# Mutations in a nanobody designed against a Cupriavidus head decoration protein

The starting design was a nanobody of 119 residues, modelled with its three complementarity-determining regions (CDRs) and part of its framework against a loop-rich surface of the head decoration protein from Cupriavidus. All structures and changes in binding described here came from computation, not from experiment.

Target sequence: MQILQEGNHTAEFLLSEGPGQISREQGVLAPTAAALPSGQVLAKNADGKFEPFEEADVATQPAEAVLYGAVPASAVDQPISYIARLAEVAQARLTGYTIAAKAGLASKNIIVR

Starting design: QVQLVESGGGLVQAGGSLRLSCAASGITSSDYNTGWYRQAPGKERELVAGIRSSDNKRYYADSVKGRFTISRDNAKNTVYLQMNSLKPEDTAVYYCAASGEENPFEPYWGQGTQVTVSS

Predicted starting complex, target first:
Amino acid sequence: MQILQEGNHTAEFLLSEGPGQISREQGVLAPTAAALPSGQVLAKNADGKFEPFEEADVATQPAEAVLYGAVPASAVDQPISYIARLAEVAQARLTGYTIAAKAGLASKNIIVR
Amino acid sequence: QVQLVESGGGLVQAGGSLRLSCAASGITSSDYNTGWYRQAPGKERELVAGIRSSDNKRYYADSVKGRFTISRDNAKNTVYLQMNSLKPEDTAVYYCAASGEENPFEPYWGQGTQVTVSS
Repeated sequence: MQILQEGNHTAEFLLSEGPGQISREQGVLAPTAAALPSGQVLAKNADGKFEPFEEADVATQPAEAVLYGAVPASAVDQPISYIARLAEVAQARLTGYTIAAKAGLASKNIIVR
Repeated sequence: QVQLVESGGGLVQAGGSLRLSCAASGITSSDYNTGWYRQAPGKERELVAGIRSSDNKRYYADSVKGRFTISRDNAKNTVYLQMNSLKPEDTAVYYCAASGEENPFEPYWGQGTQVTVSS
């Protein structure tokens, strides 16, 4: 991996989640120019694939998930694991979080602390 | 049988330009996410640029933004990488990769084309 700075370890953002696998899902991440760390705030595009959340797009693509396992930059779709619901997350350990993301995450019962 | 054939590499002085081509056969290039990767000796392969099939969004690694442009010519079934303001650090083998519905996570790869930028 070519990331040269210390980043979040897997799930460092995650303060609590529901029992079993109720909080986690598998999905598809659309191509991305940069590697994404665990804790990246995600939104879903019109094709149903995830992208990094962008505040400028919040009206049409609200935040709705948080990336569980880190992924590399990719010119192709990637399988991902993400927090979909019923979890508490530490704001300081999220990547790409802005206050504009809070309502969308809360609508999935993903509580930013 | 799917084939991706890169061409256009070569030796160029720093500050120069090259255009790489990725000619596809066995697929319709516009239906595929297509991208350029590069690998320098002793380094891991890295994403350079890509174009998404669903909306034709183009994206670039930070190290090449403003210098490289990806484009697609559907009539020729070819994706291009226009590389301007080349630096010695751009020296690498450049690979084309494509993925579509039948191979969403495991791209088809070309054989690569060498780009060498002399100082």

Residues were numbered sequentially along each chain, not by an antibody scheme. Asn33 in CDR1 and Arg52 and Tyr59 in CDR2 gathered around target Pro31. Asn33 also formed a hydrogen bond with target Asp77, and Arg52 a salt bridge with target Glu51. In the framework, Tyr37 hydrogen-bonded to the backbone of target Ala75, while Leu47 lay against target Ala33, Ala73, Ser74 and Ala75. From CDR3, Ser99 and Pro107 met target Val76, and Phe105 covered an adjoining patch. Each design was made from, and compared with, the best one so far, termed the parent.

1. The mutation p.Phe105Tyr added a hydroxyl to the ring lying against target Val28, Asp77, Gln78 and Pro79. It was predicted to be strongly deleterious. No reliable binding arrangement emerged, possibly because this patch could not accommodate a polar group at the ring's tip.

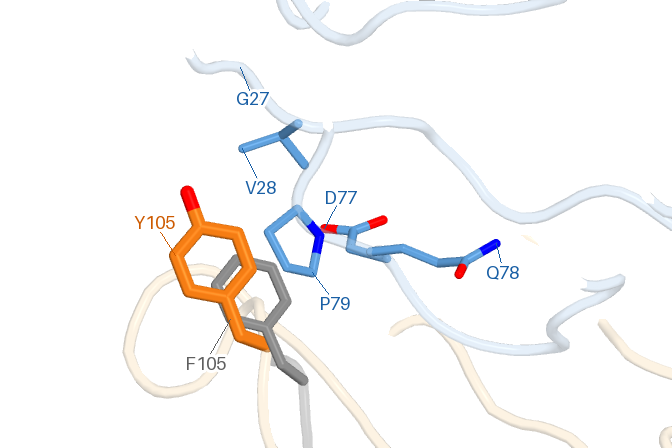
The p.Phe105Tyr site, with the old side chain in gray, the new one in orange, and target Gly27, Val28 and Asp77 to Pro79 in blue. The close-ups each come from a single predicted structure, whose polar contacts are dashed; the text counts only contacts that most of the models share.

2. Binder Tyr59, which rested on target Pro31, Thr32, Ala33 and Ala75, was changed by p.Tyr59Arg. The design ranked far lower than the parent, and its placement was uncertain. A flexible, charged chain probably suited these small, mostly nonpolar residues less well than a ring.

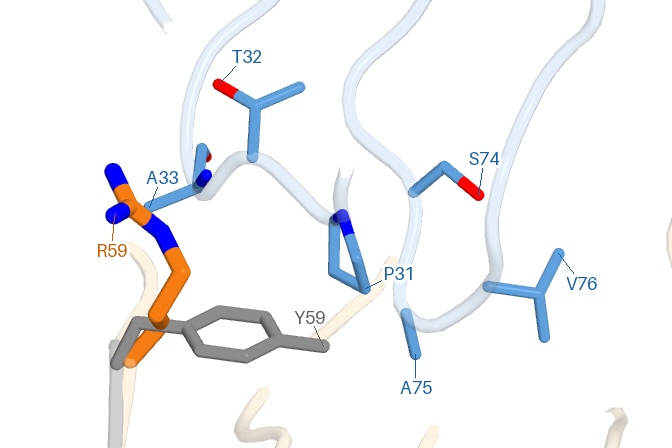
The p.Tyr59Arg variant laid onto the parent's pose, beside target Pro31 to Ala33 and Ser74 to Val76.

3. With p.Tyr59Trp, a larger aromatic group replaced the tyrosine facing the same target residues. By the model, binding became much less likely. No dependable pose was found, suggesting that the site required a particular size and shape as well as aromatic character.

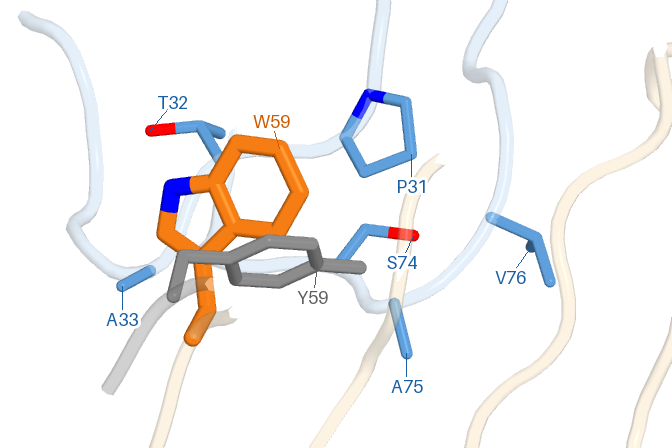
The p.Tyr59Trp site with target Pro31 to Ala33 and Ser74 to Val76.

4. This design combined p.Ser54Arg, at a CDR2 serine that grazed target Asp47, with p.Tyr59Val at the tyrosine over target Pro31. The predicted effect was strongly negative, and the interface was unresolved. Loss of the ring was a plausible cause, although neither mutation was tested alone.

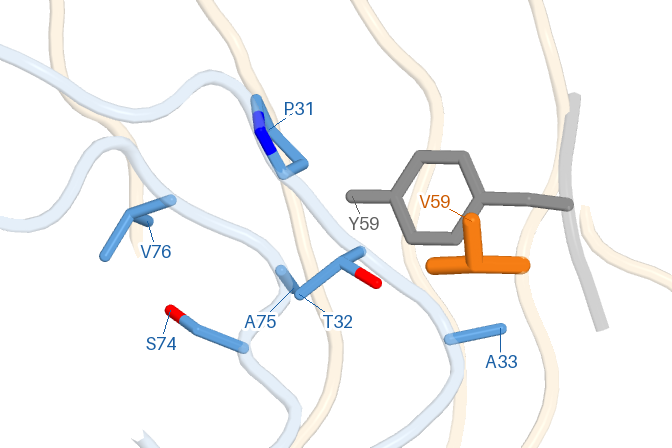
The p.Tyr59Val site with target Pro31 to Ala33 and Ser74 to Val76.

5. In CDR1, p.Thr34Ile replaced a threonine in marginal contact with target Ala75. The design ranked lower. Ile34 made no persistent contact with the target, so the interface offered little explanation.

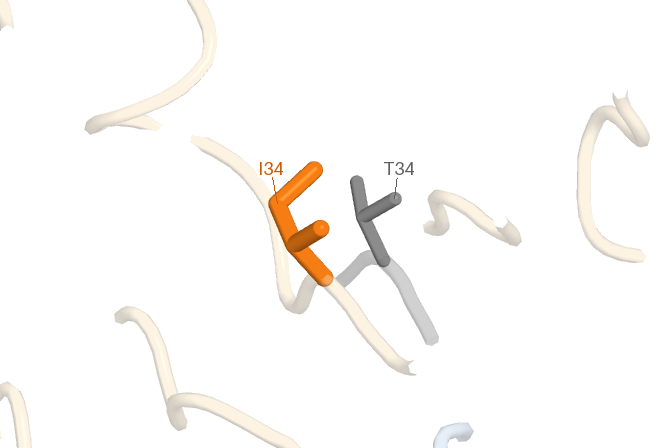
The p.Thr34Ile site, with no target residue near enough to draw.

6. The mutation p.Asn33Phe exchanged the amide that touched target Pro31 and hydrogen-bonded to target Asp77 for a ring. It was predicted to destabilize the complex greatly. The nanobody could not be placed with confidence, perhaps because phenylalanine added bulk and lacked a side-chain hydrogen-bond donor.

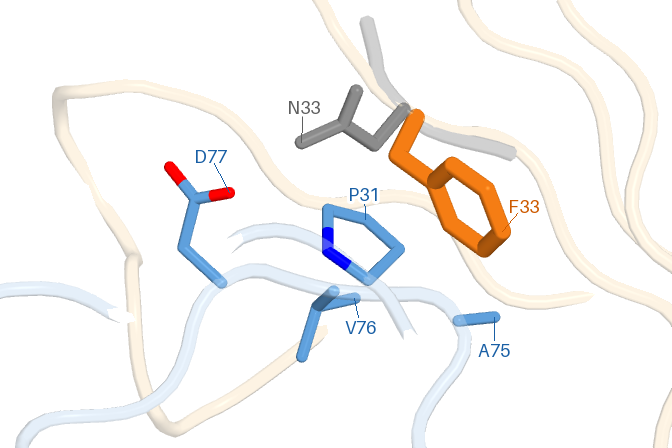
The p.Asn33Phe variant laid onto the parent's pose, beside target Pro31 and Ala75 to Asp77.

7. Here p.Thr34Ile, at the threonine near target Ala75, accompanied p.Asn103Asp, at a CDR3 position without lasting target contact. The predicted effect was negative, and no trustworthy pose resulted. The added negative charge evidently did not offset the cost of Ile34.

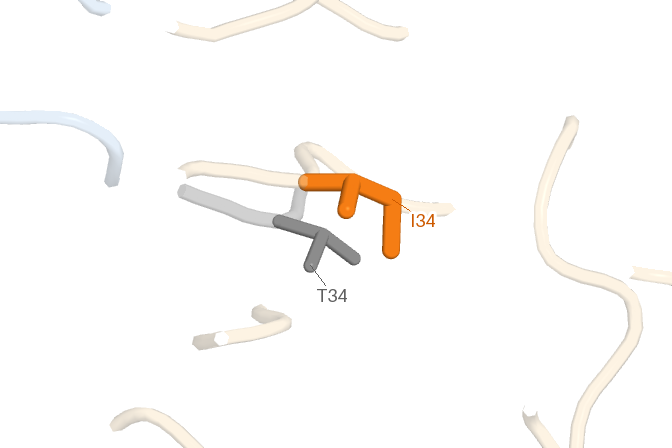
The p.Thr34Ile site in the double mutant, with no target residue in drawing range.

8. With p.Phe105Lys, a charged chain replaced the ring spanning target Val28 and Asp77 to Pro79. The design ranked far lower, with no settled orientation. Any attraction to target Asp77 apparently failed to compensate for the lost nonpolar packing.

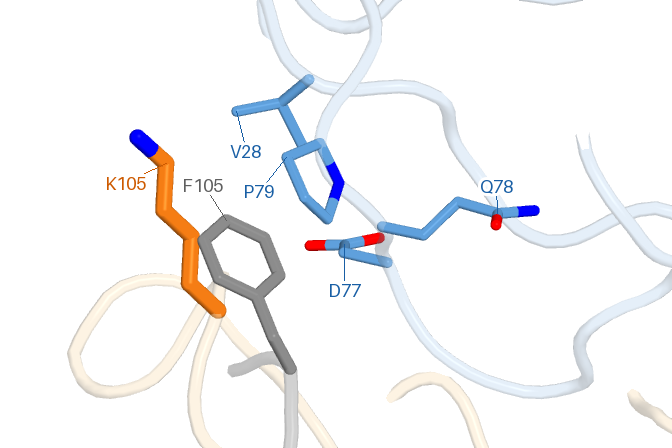
The p.Phe105Lys site with target Val28, Asp77, Gln78 and Pro79.

9. The mutation p.Asn33Met put a flexible, nonpolar chain where asparagine had met target Pro31 and Asp77. It was predicted to be highly deleterious, and contacts could not be assigned reliably. As with phenylalanine, the missing hydrogen bond was a likely reason.

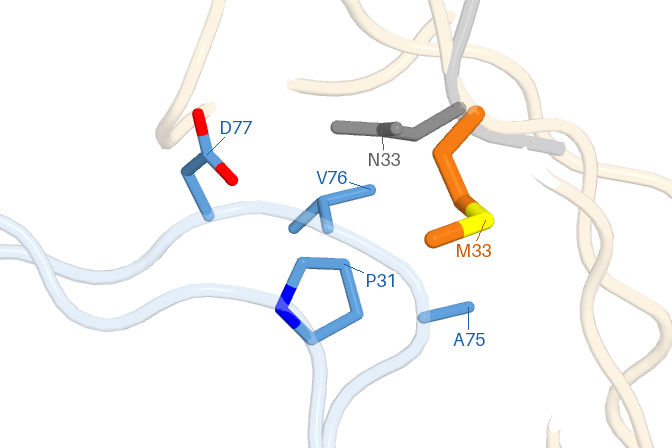
The p.Asn33Met variant laid onto the parent's pose, beside target Pro31 and Ala75 to Asp77.

10. This design paired p.Thr34Ile, near target Ala75, with p.Arg58Pro, at a CDR2 residue lacking regular target contact. It ranked higher and became the parent, carrying both mutations forward. Neither new residue engaged the target consistently, but binder Arg52 gained a hydrogen bond to the backbone of target Pro31, and binder Pro104 formed a backbone-to-backbone hydrogen bond with target Asp77. Since p.Thr34Ile alone had ranked lower, the benefit probably came from Pro58, which may have restrained the local backbone.

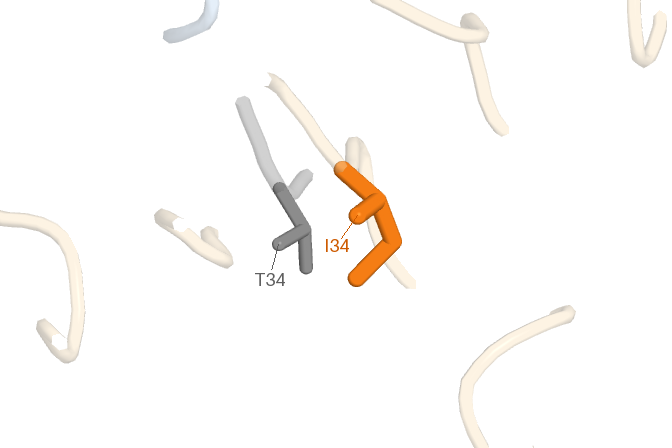
The p.Thr34Ile site in this design, with no target residue close enough to show.

11. In CDR3, p.Ser99Gly removed a side chain that pressed against target Val76. The predicted effect was strongly positive, and this design became the parent. Gly99 only brushed Val76, and binder Tyr59 lost its contact with target Thr32, so added packing did not explain the gain. Glycine may have relieved crowding or allowed a more favorable loop conformation.

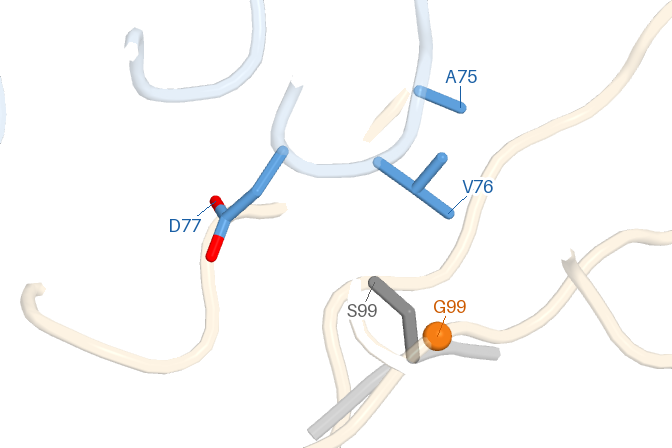
The p.Ser99Gly site with target Ala75, Val76 and Asp77.

12. The mutation p.Asn33Phe was repeated in the new parent, where Asn33 still touched target Pro31 and bonded to target Asp77. The design ranked far lower and again lacked a credible pose. The preference for a small polar residue seemed to persist in this background.

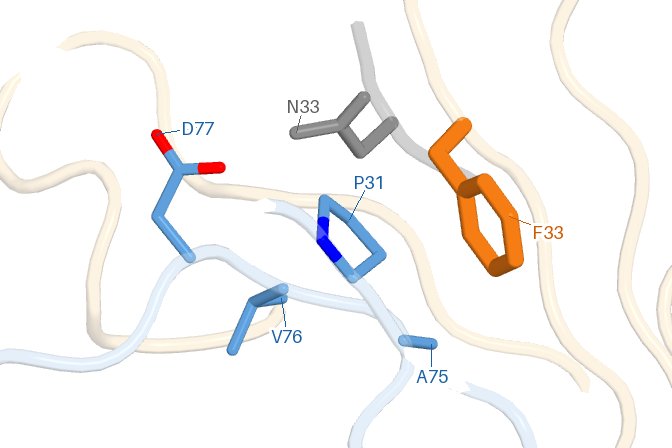
The p.Asn33Phe site with target Pro31 and Ala75 to Asp77.

13. Together, p.Asn33Val and p.Phe105Met altered two neighbors of target Asp77, the amide bonded to it and the ring beside it. The model made this design much less likely to bind and gave it no clear placement. Loss of the hydrogen bond, the ring or both could have been responsible.

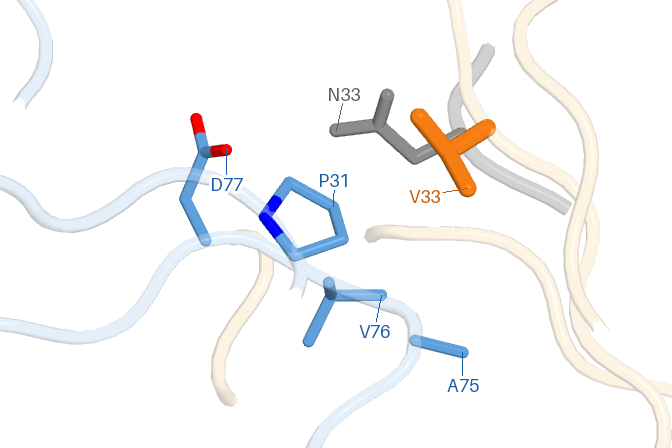
The p.Asn33Val site, with the variant laid onto the parent's pose beside target Pro31 and Ala75 to Asp77.

14. With p.Phe105Leu, an aliphatic group replaced the ring on target Val28 and Asp77 to Pro79. A large destabilization was predicted, and the binding geometry was uncertain. Hydrophobicity alone appeared insufficient, perhaps because leucine lacked a broad, flat face.

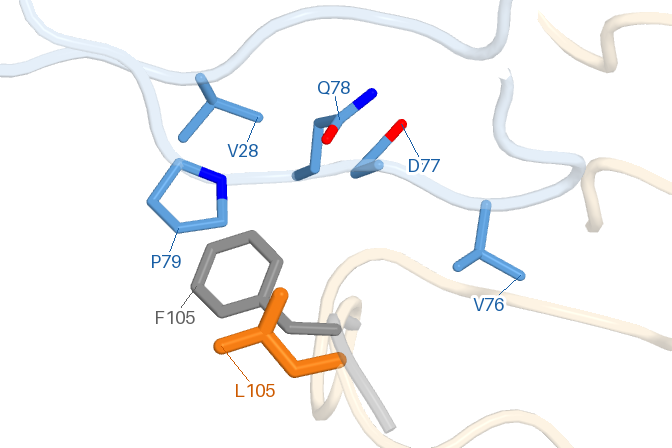
The p.Phe105Leu site with target Val28 and Val76 to Pro79.

15. The mutations p.Pro104Leu and p.Phe105Trp changed the proline whose backbone bonded to target Asp77 and the adjacent ring on target Val28 and Asp77 to Pro79. The pair was predicted to be strongly deleterious. Trp105 reached the same target residues, but Leu104 lost the hydrogen bond and only skimmed Asp77. Either a looser backbone or a larger ring might have shifted the loop.

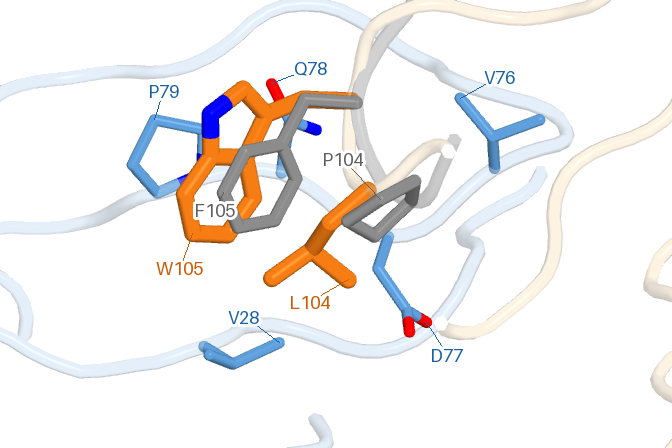
The p.Pro104Leu and p.Phe105Trp sites with target Val28 and Val76 to Pro79.

16. In this design, p.Arg52Met replaced the arginine that lay against target Pro31 and bonded to its backbone, while p.Pro107Tyr replaced the proline on target Val76. It ranked far lower and could not be positioned reliably. Lost polar bonding and added bulk were both plausible causes, but their effects could not be separated.

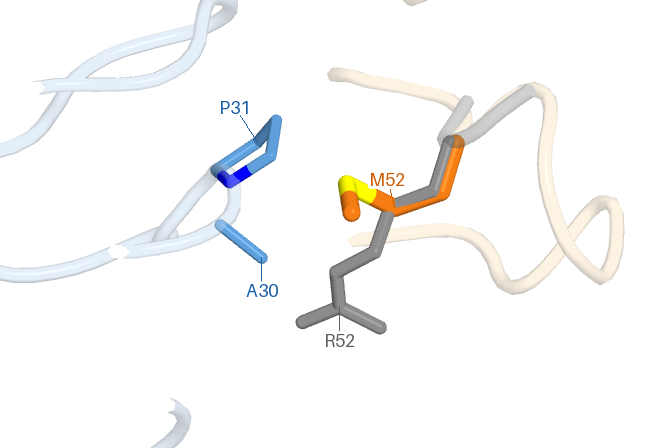
The p.Arg52Met site, with the variant laid onto the parent's pose beside target Ala30 and Pro31.

17. The mutation p.Gly99Lys introduced a long, charged chain where glycine lightly met target Val76. Its predicted effect was strongly negative, leaving no well-defined complex. Together with the preference for glycine over serine, this suggested little room for a side chain there, at least a polar one.

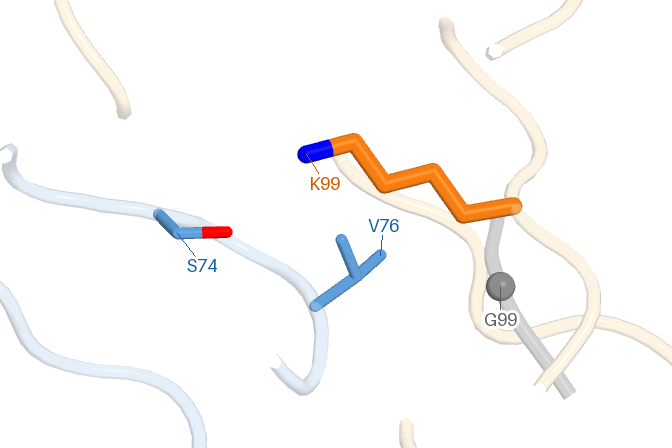
The p.Gly99Lys site with target Ser74 and Val76.

18. In CDR1, p.Ser29Ala removed a hydroxyl from a residue without sustained target contact. The mutation was predicted to be about neutral and was not retained. Ala29 likewise stayed out of the interface, which probably accounted for the lack of effect.

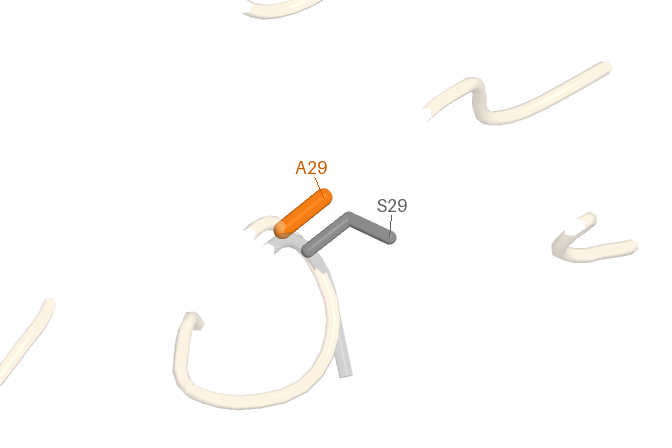
The p.Ser29Ala site, with no target residue near enough to draw.

19. With p.Ser54Pro, proline replaced the CDR2 serine that grazed target Asp47. The design was more likely to bind, by the model, and became the parent. Pro54 sat against Asp47, binder Arg52 recovered its salt bridge with target Glu51, and binder Leu47 lost contact with target Ala33. Proline may have supplied packing surface while holding the loop in a shape suited to the salt bridge.

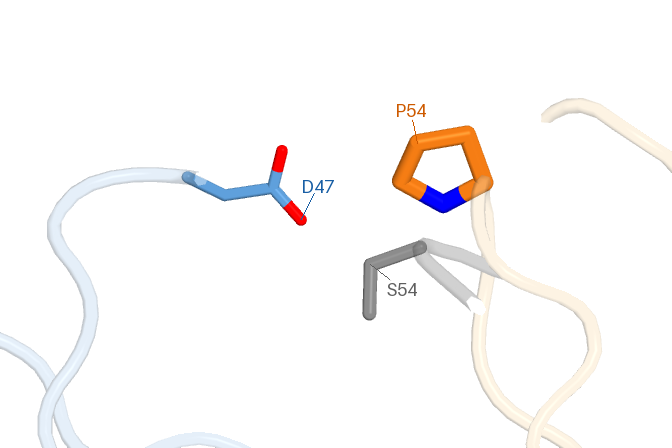
The p.Ser54Pro site with target Asp47.

The best design overall carried p.Thr34Ile, p.Ser54Pro, p.Arg58Pro and p.Ser99Gly. It ranked far higher than the starting design, and its interface was predicted with confidence.

Final design: QVQLVESGGGLVQAGGSLRLSCAASGITSSDYNIGWYRQAPGKERELVAGIRSPDNKPYYADSVKGRFTISRDNAKNTVYLQMNSLKPEDTAVYYCAAGGEENPFEPYWGQGTQVTVSS

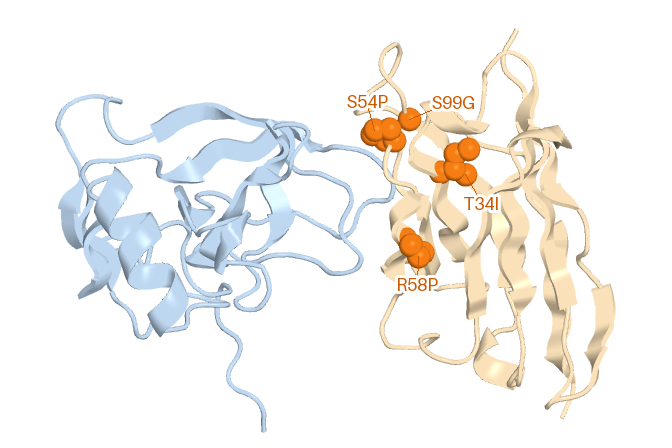
The whole final complex, with the target in pale blue, the binder in pale orange and the side chains that differ from the start as orange spheres.

Against this target, the predictions favored a binder that kept a small hydrogen-bonding residue, Asn33, for target Asp77, the Tyr59 ring over target Pro31 and Ala33, and the flat, nonpolar Phe105 on target Val28 and Asp77 to Pro79. Binder Arg52 supplied a positive charge for target Glu51, while binder Pro104 and Pro107 met target Asp77 and Val76, respectively, although these three were changed only alongside other mutations. Framework Tyr37 and Leu47 remained against the target loop around Ala75 and were never varied.

The predicted gains appeared to come largely from backbone shape and fit, with proline at binder positions 54 and 58 and glycine at 99; Ile34 was carried along without evidence of a benefit of its own. The predictions argued against nonpolar replacements for Asn33, a long charged chain at position 99, and substitutions at Tyr59 or Phe105, even by other aromatic residues.